Biochemist: How does a binder grip a surface that is greasy in one place and polar in the next? This site has helices carrying a tryptophan, leucines and a phenylalanine, interspersed with glutamines and serines, and beside them loops that offer polar side chains and exposed backbone. A binder has to bury grease without stranding charge. The target is peptide-N4-(N-acetyl-beta-glucosaminyl)asparagine amidase A from Botryosphaeriales, perhaps only one domain of it, and the binder is a nanobody. Both are numbered sequentially along the chains shown.

Target sequence: MGNGEIVNGHGPLTLQKALDIARDNESGVDPSVYAFLQRELQSVWSKLLAQPDDYVFTRDEFGLFNYFRQQYDGNEVATKAVQRFWNHYRNADPASRG

Starting nanobody: QVQLQESGGGLVQPGGSLRLSCAASGSTSSIFLTGWYRQDPGKGRELVALITSDGITSYAGSVKGRFTISRDNAKNTVYLEMSSLKPEDTAVYYCNANAFGDRGELKSFWGQGTQVTVSS

A model of the two together, with the target as the first chain:
Amino acid sequence: MGNGEIVNGHGPLTLQKALDIARDNESGVDPSVYAFLQRELQSVWSKLLAQPDDYVFTRDEFGLFNYFRQQYDGNEVATKAVQRFWNHYRNADPASRG
Amino acid sequence: QVQLQESGGGLVQPGGSLRLSCAASGSTSSIFLTGWYRQDPGKGRELVALITSDGITSYAGSVKGRFTISRDNAKNTVYLEMSSLKPEDTAVYYCNANAFGDRGELKSFWGQGTQVTVSS
């Protein structure tokens, strides 16, 4: 992942920071933040497709993937990946549940 | 905006081969995921194959080993090479692309479909 990448006007970006910026400024977000998110989403899809039945998102990856989820309707790889994340998250660390 | 045009469908005998093409036009540099889906009348669409912009592929179990998805970036075209075709592969095949819009939003685009019929 591109953790710590410096993006114009925002200092080092992480996925969570970039998502927070995007959620807070939906209509006016700096194009460089969206470019960062787009690049990270491409990376997440590549990882998922390399292991489509087994890949478990990190929490940050899930946040990114789910932010765009409505655009994957009908995509069984996406549906199974979301379900697999929730099953893993619930079973691995109950204290991490929101 | 992205426009998708499928071609290459037709009638073929069992065991035969076809190559489907999905030509993309418009804002194609923002496409990050392209896929082939298929649908019989009265049924839902079934995912067949996916390819990312950097060339990672995935296949439905029913077509793995028989179908190959690939891309030609110079032509903005994604292909589905189908071999060892079976009657159950008969369907309308649709190309789908996920792309980023001008404002950073994610969009999904579909072609009109191309018919594949596998029959003796």
């Amino acid at each position: 992942m591109g953790n710590g990448e410096i993006v114009n006007g925002h200092g080092p970006l992480t996925l969570q920071k970039a998502l927070d910026i995007a959620r807070d400024n939906e209509s006016g977000v700096d194009p460089s933040v969206y470019a960062f998110l787009q690049r990270e989403l491409q990376s997440v899809w590549s990882k998922l497709l390399a292991q489509p039945d087994d890949y478990v998102f990190t929490r940050d990856e899930f946040g990114l993937f789910n932010y765009f989820r409505q655009q994957y309707d009908g995509n069984e790889v996406a549906t199974k990946a979301v379900q697999r994340f929730w099953n893993h998250y619930r079973n691995a660390d109950p204290a991490s549940r929101g | 905006q992205v426009q998708l045009q499928e071609s290459g469908g037709g009638l073929v005998q069992p065991g035969g081969s076809l190559r489907l093409s999905c030509a993309a036009s418009g804002s194609t540099s923002s496409i990050f995921l392209t896929g082939w889906y298929r649908q019989d009348p009265g049924k839902g669409r079934e995912l067949v194959a996916l390819i990312t912009s950097d060339g990672i592929t995935s296949y439905a179990g029913s077509v793995k080993g028989r179908f190959t998805i690939s891309r030609d970036n110079a032509k903005n075209t994604v292909y589905l090479e189908m071999s060892s075709l079976k009657p159950e592969d008969t369907a309308v095949y649709y190309c789908n692309a996920n792309a980023f819009g001008d404002r950073g939003e994610l969009k999904s685009f579909w072609g009109q479909g191309t018919q594949v019929t596998v029959s003796s």

Structural biologist: Every structure and every verdict on binding here is computed; nothing has been measured. In the starting model, the binder's F32 and L33 (CDR1) meet the target's W45, and F32 also reaches L41 and Q42. From CDR2, L50 covers L49 and V77, T52 sits on W45 and L49, I56 and S58 lie along L49, and D54 hydrogen-bonds to S46. In CDR3, F100 nestles among Q38, L41 and F68, L106 covers F68, Q71 and Y72, and N98 hydrogen-bonds to the backbone of Q71. Framework L47 touches V77.

Biochemist: Take L50→Y with S108→G. L50 rests on the target's L49 and V77, while S108 only grazes Q71. What happens?

Structural biologist: The pair is far inferior by the score, so the working design stays as it is. The model finds no pose worth trusting, so there are no new contacts to read. Tyrosine is bulkier than leucine and may not fit against L49 and V77, though S108→G came along too.

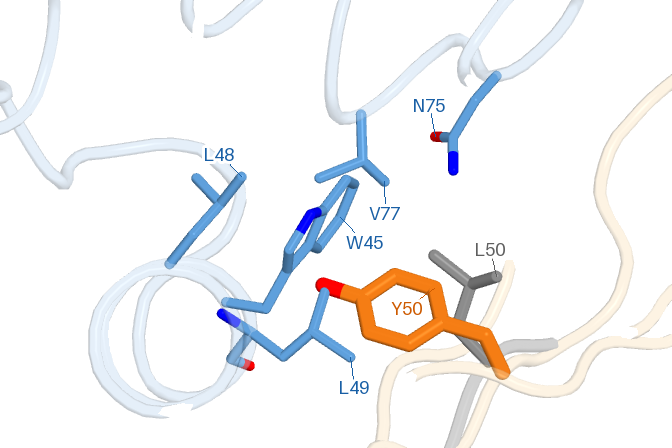
Close-up of L50→Y, with the old side chain gray, the new one orange and the target's residues, including W45, L49 and V77, blue; the variant is laid onto the earlier design's pose. Only one of the repeated predictions is pictured each time, with dashes for its possible hydrogen bonds; the discussion ignores those that don't recur across predictions.

Biochemist: Next, L33→S and A99→I. L33 packs against W45, and A99 has no lasting contact with the target.

Structural biologist: This design underperforms in silico by a wide margin and is dropped. Again the predicted placement is unreliable. Serine is small and polar, so it probably offers W45 much less greasy surface than leucine does; what A99→I contributes can't be separated.

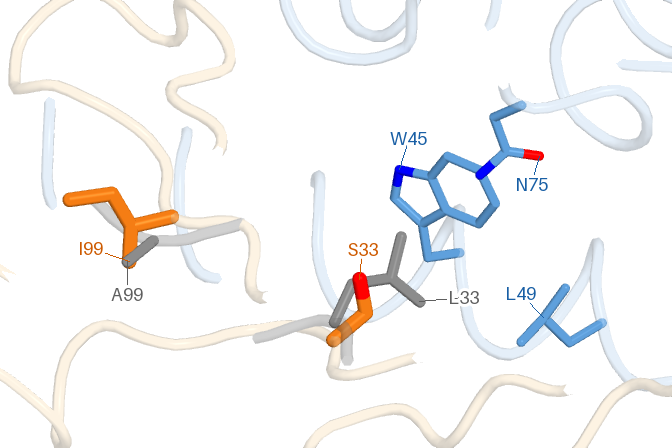
Close-up of L33→S and A99→I, laid onto the earlier design's pose, near the target's W45, L49 and N75.

Biochemist: What about T52→R plus K107→E? T52 lies on W45 and L49, and K107 brushes Q71.

Structural biologist: It is expected to be a weaker binder, plainly though not drastically, and it isn't kept. The pose shifts: R52 now lies against S46, and E107 holds nothing steadily. L33 gains L49 and F100 gains Q42, but F32 loses L41, L50 loses V77, and D54 loses its hydrogen bond to S46. Arginine, long and charged, may be a poor stand-in for a small threonine beside W45 and L49.

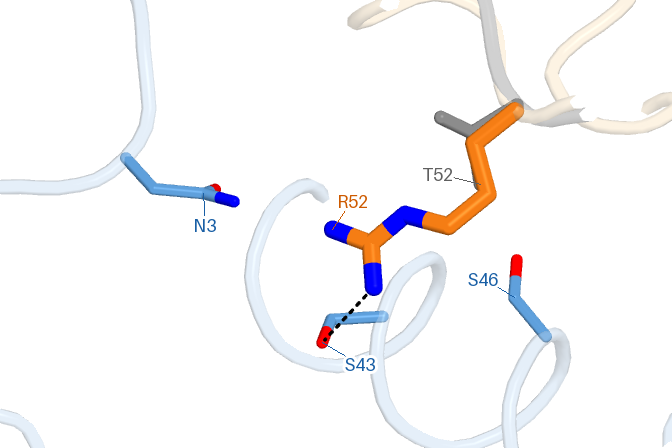
Close-up of T52→R, with the old binder laid onto the new pose, near the target's N3, S43 and S46.

Biochemist: Then a smaller polar residue at the same place: T52→N, with S53→A. S53 starts with only a light touch on Q42.

Structural biologist: The score shows a predicted loss, again a plain one, and the working design is unchanged. The binder adopts a different pose in which N52 just grazes S46 and A53 has no stable partner. Asparagine is more polar than threonine, which may suit W45 and L49 less well, but the mutations were made together.

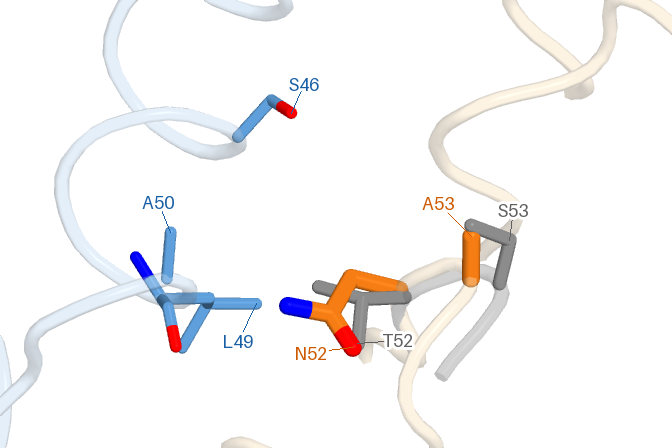
Close-up of T52→N and S53→A, with the old binder laid onto the new pose, near the target's S46, L49 and A50.

Biochemist: And T52→E with S53→P, replacing the same two residues with an acid and a proline?

Structural biologist: That combination is predicted to impair binding severely, and it is set aside. The model can't place it dependably. A negative charge is likely unwelcome where T52 had met W45 and L49, although the proline may matter as well.

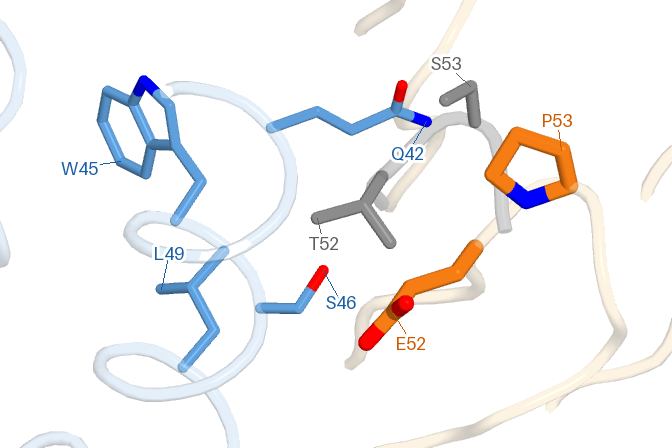
Close-up of T52→E and S53→P near the target's Q42, W45, S46 and L49.

Biochemist: Valine is close to threonine in size but greasier. Consider T52→V, paired with G104→D, where G104 lightly touches Y34, Q38 and F68.

Structural biologist: It ranks far below the working design, which therefore stands. No dependable pose emerges, so the contacts can't say why. Valine ought to tolerate W45 and L49, and the new acid at 104 is a possible culprit, but nothing here separates the two.

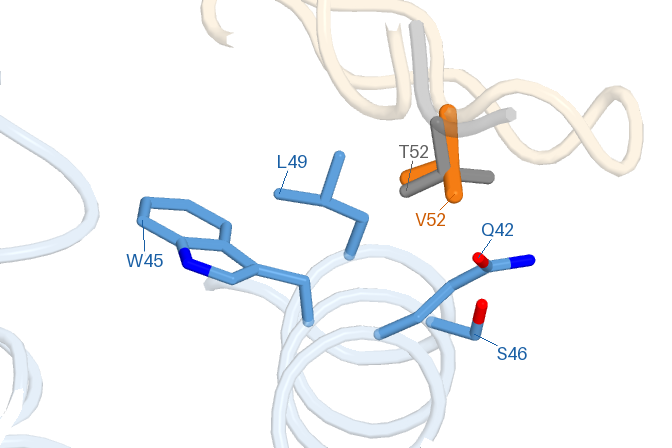
Close-up of T52→V near the target's Q42, W45, S46 and L49.

Biochemist: Now S58→D and S108→F. S58 packs against L49; S108 has its slight contact with Q71.

Structural biologist: In silico, this pair underperforms the working design heavily, and neither mutation is retained. The predicted complex is too uncertain to interpret. Aspartate would bring charge up to greasy L49, a plausible problem, while the large phenylalanine at 108 is a second suspect.

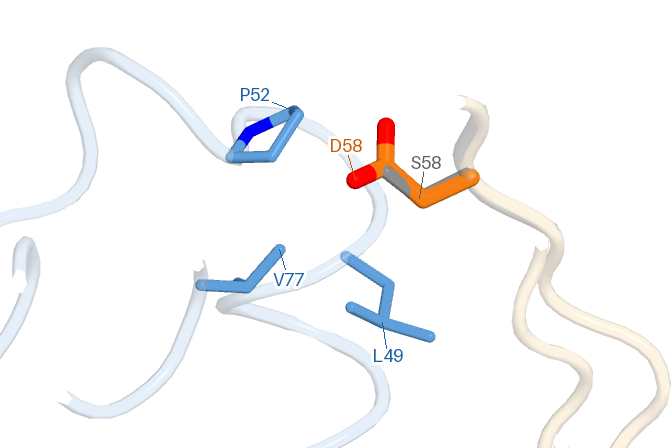
Close-up of S58→D, laid onto the earlier design's pose, near the target's L49, P52 and V77.

Biochemist: Back to L50, this time trimmed: L50→V, together with T57→L. L50 covers L49 and V77, and T57 scarcely meets L49.

Structural biologist: A large predicted loss, so L50 and T57 both remain. The model commits to no clear pose. Valine is smaller than leucine and may fill the space by L49 and V77 less fully, but T57→L could be just as responsible.

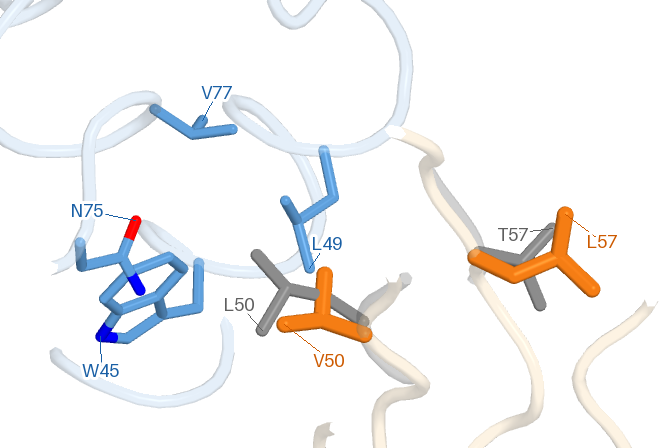
Close-up of L50→V and T57→L near the target's W45, L49, N75 and V77.

Biochemist: Consider A99→T with K107→E. A99 has no steady partner, and K107 only brushes Q71.

Structural biologist: By the score it is inferior, by a plain margin, and is not carried forward. T99 still finds no steady partner and E107 still only brushes Q71. The contacts therefore don't explain the drop.

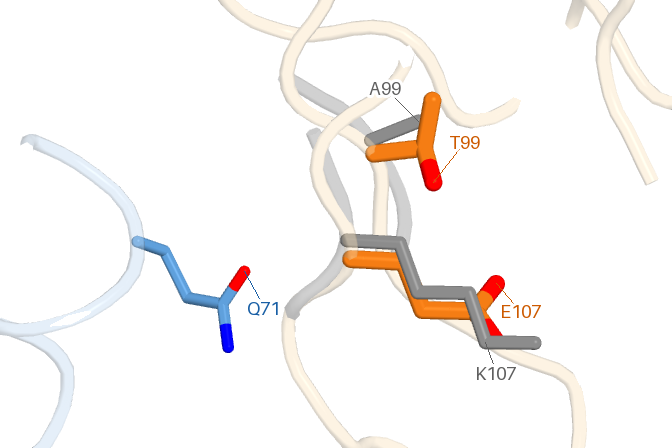
Close-up of K107→E and A99→T near the target's Q71.

Biochemist: What of E105→G and L106→M? E105 holds nothing steadily, whereas L106 covers F68, Q71 and Y72 and makes a backbone hydrogen bond to Q71.

Structural biologist: This one outperforms the working design in silico, by a plain margin, and both mutations are kept. The backbone of G105 now hydrogen-bonds to Y34, and M106 packs on F68 and Q70. Y37 reaches G74, L47 pairs with G74 backbone to backbone, and F100 adds Q42, while N98 gives up its bond to Q71. Losing a bulky, charged side chain at 105 may let the loop sit closer, though the two changes aren't tested apart.

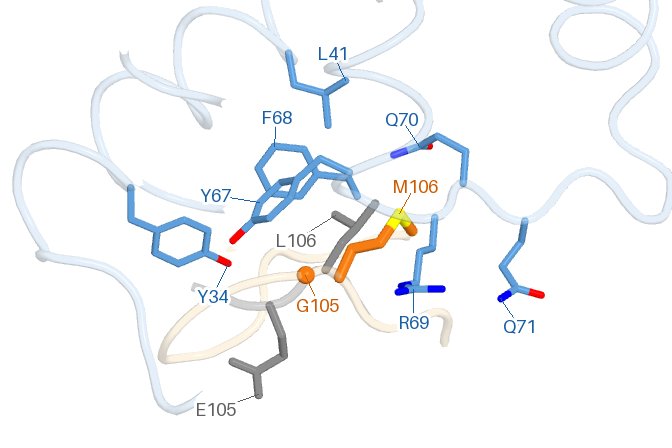
Close-up of L106→M and E105→G near the target's Y34, Y67, F68, Q70 and Q71.

Biochemist: From that new working design, try R103→F and M106→K. R103 pairs with V29 through the backbones, and M106 sits on F68 and Q70.

Structural biologist: The result is expected to be a much weaker binder, so the working design holds. F103 packs on S27 and G28, S53 gains a hydrogen bond to Q42, and F100 picks up L37. Against that, K106 has no steady contact, F100 loses Q42, and Y37 and L47 both lose G74. A charged lysine probably suits F68 less than methionine does.

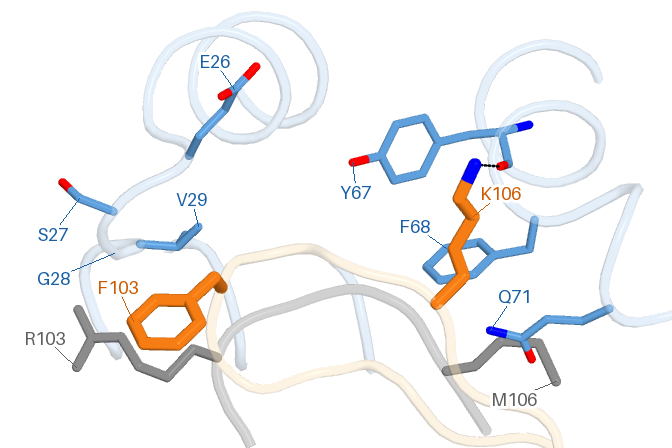
Close-up of R103→F and M106→K near the target's S27, G28, V29, Y67 and F68.

Biochemist: Two acids next: R103→E and G105→E. R103 has its backbone pairing with V29, and G105 its backbone hydrogen bond to Y34.

Structural biologist: Together they are predicted to impair binding badly, and both are rejected. E103 merely grazes Y34, E105 holds nothing, and L47 loses its backbone link to G74. Two added negative charges seem to suit this stretch poorly, though which one does more harm is unknown.

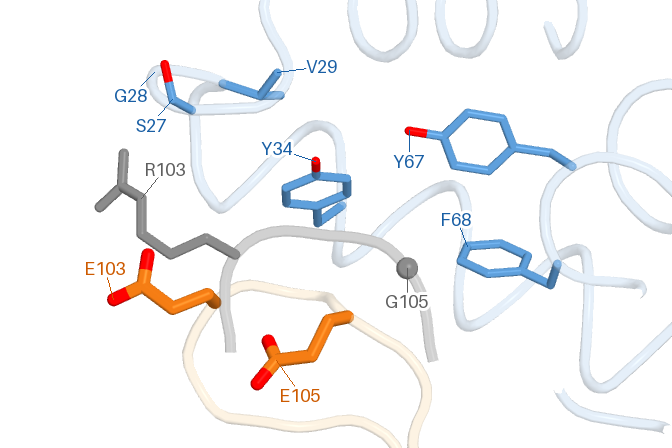
Close-up of R103→E and G105→E near the target's S27, V29, Y34, Y67 and F68.

Biochemist: And acids at the neighboring positions, G104→E and M106→D? G104 lightly touches V29 and Y34; M106 packs on F68 and Q70.

Structural biologist: The score puts this design far behind, and nothing changes in the working one. Its pose can't be trusted. Aspartate swaps a greasy contact with F68 for a charge, a likely cost, but G104→E adds a charge of its own.

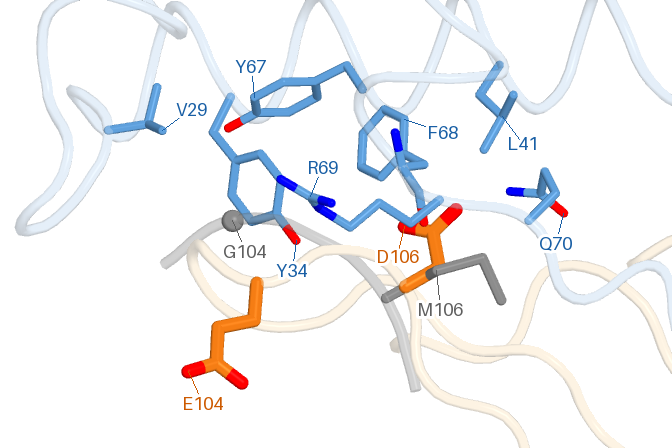
Close-up of M106→D and G104→E, laid onto the earlier design's pose, near the target's V29, Y34, F68 and Q70.

Biochemist: Let's look at T57→I and N98→D. T57 just grazes L49, and N98 now just grazes Q71.

Structural biologist: Here too there is a large predicted loss, and the working design is retained. I57 grazes L49 as before, and D98 has no steady partner. Elsewhere, L47 loses N75 and M106 loses Q70. Those modest changes don't clearly account for so large a drop.

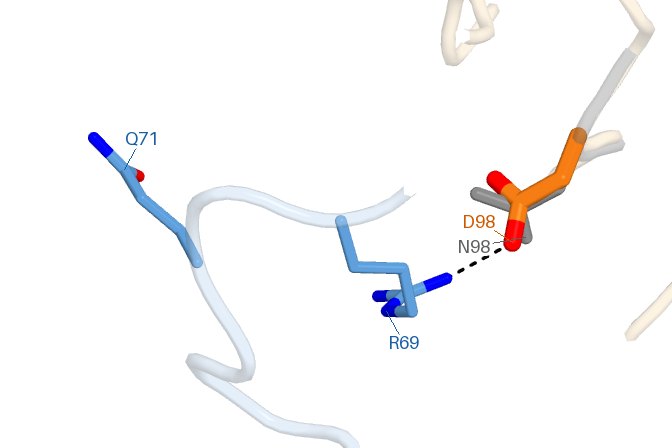
Close-up of N98→D near the target's R69 and Q71.

Biochemist: Now R103→K with M106→S. R103 pairs with V29 through the backbones, and M106 covers F68 and Q70.

Structural biologist: The pair is superior by the score, plainly so, and becomes the working design. K103 keeps the V29 pairing and packs on G28. S106 still touches F68, and also hydrogen-bonds to its backbone through both its own backbone and its side chain. F32 loses Q42. A small, uncharged polar residue may suit the exposed backbone here, though K103 shares the credit.

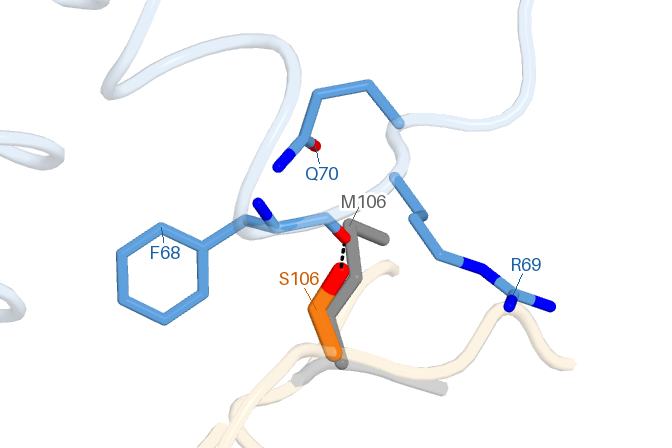
Close-up of M106→S near the target's F68, R69 and Q70.

Biochemist: Starting from there, what do I56→V and D102→L do? I56 packs on S46 and L49, and D102 lightly touches Y34.

Structural biologist: They are predicted to improve binding by a plain step, and both are carried forward. V56 keeps S46 and L49 and adds A50, while L102 still only touches Y34. The backbone of G104 now hydrogen-bonds to Y34, and G105 trades its Y34 bond for a backbone pairing with Y67. K103 loses G28 and V29. Removing the negative charge at 102 may help near Y34, but I56→V isn't tested separately.

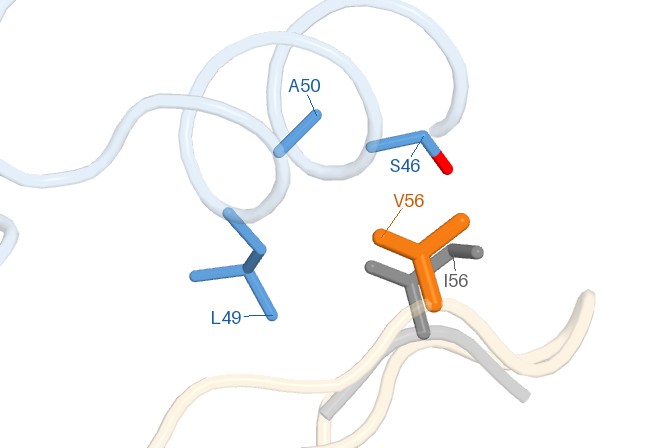
Close-up of I56→V near the target's S46, L49 and A50.

Biochemist: Suppose CDR2 gets two isoleucines, T57→I and S58→I. T57 grazes L49, and S58 packs on it.

Structural biologist: This design falls far short of the working one in silico, so T57 and S58 stay. No believable pose comes out. Added grease might be expected to please L49, so polarity doesn't explain the result; the extra bulk may be the trouble.

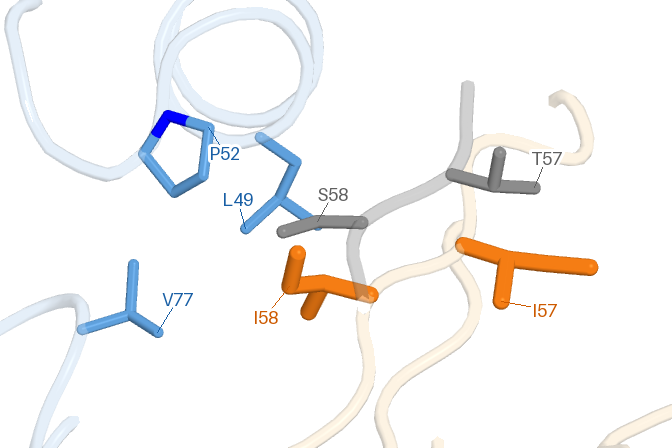
Close-up of S58→I and T57→I near the target's L49, P52 and V77.

Biochemist: What about F100→K and G105→P? F100 sits among Q38, L41, Q42 and F68, and G105 pairs with the backbone of Y67.

Structural biologist: It is expected to be a far weaker binder, and it is discarded. The model has no reliable placement for it. Lysine replaces an aromatic ring with a charge beside L41 and F68, which probably costs greasy contact; G105→P may add to the damage.

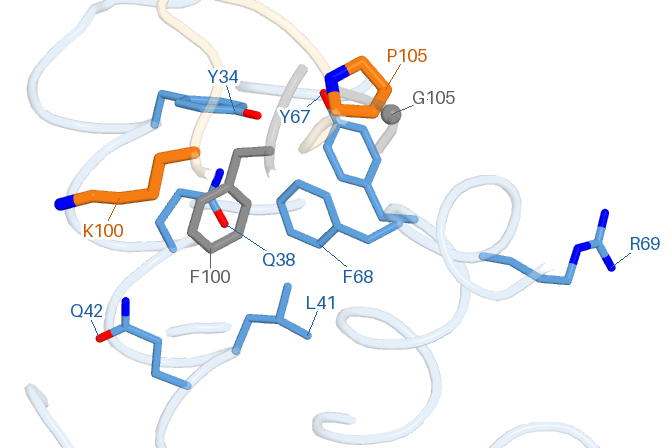
Close-up of F100→K and G105→P near the target's Y34, Q38, L41, Y67 and F68.

Biochemist: Which design stands at the end, and how does it compare with the start?

Structural biologist: The best is the working design carrying I56→V, D102→L, R103→K, E105→G and L106→S. It is predicted to be a far stronger binder than the starting nanobody, and its modelled interface is a confident one.

Final nanobody: QVQLQESGGGLVQPGGSLRLSCAASGSTSSIFLTGWYRQDPGKGRELVALITSDGVTSYAGSVKGRFTISRDNAKNTVYLEMSSLKPEDTAVYYCNANAFGLKGGSKSFWGQGTQVTVSS

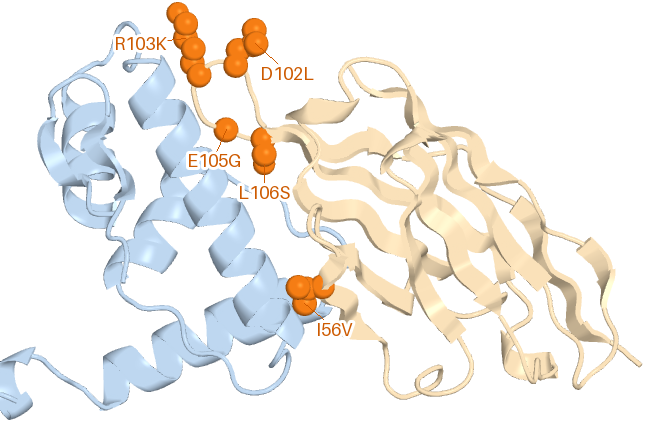
The whole final complex, with the target pale blue, the binder pale orange and the side chains that differ from the start shown as orange spheres.

Biochemist: So what does this target want from a binder?

Structural biologist: The predictions favor a greasy core with a small, adaptable loop beside it. F32 and L33 meet W45, L50 covers L49 and V77, and F100 fills the space among Q38, L41, Q42 and F68. Leucine looks best at 50, since both a bulkier and a smaller replacement scored far worse, and F100 and L33 seem to need their greasy character. Each of those tests carried a second mutation, so the evidence is suggestive.

Biochemist: And the rest of CDR2?

Structural biologist: Keep it compact. Threonine at 52 outscored arginine, asparagine, glutamate and valine, and T57 and S58 outscored every larger replacement tried, always in pairs. V56 fits beside S46, L49 and A50, while D54 and S53 supply hydrogen bonds to S46 and Q42. One well-placed acid, D54, is therefore welcome.

Biochemist: Then CDR3?

Structural biologist: There the predictions favor small residues and backbone contacts. G101 and G104 hydrogen-bond to Y34 through their backbones, G105 pairs with Y67, and S106 bonds to the backbone of F68. K103 reaches the backbone of S27 with its side chain. At 106, leucine, methionine and serine all appear in workable designs, while lysine and aspartate appear only in much poorer ones. What to avoid, then, is added acid from 103 to 106, charge in place of the grease at 33, 50 or 100, and extra bulk at 57 and 58, bearing in mind that no mutation was ever tested alone.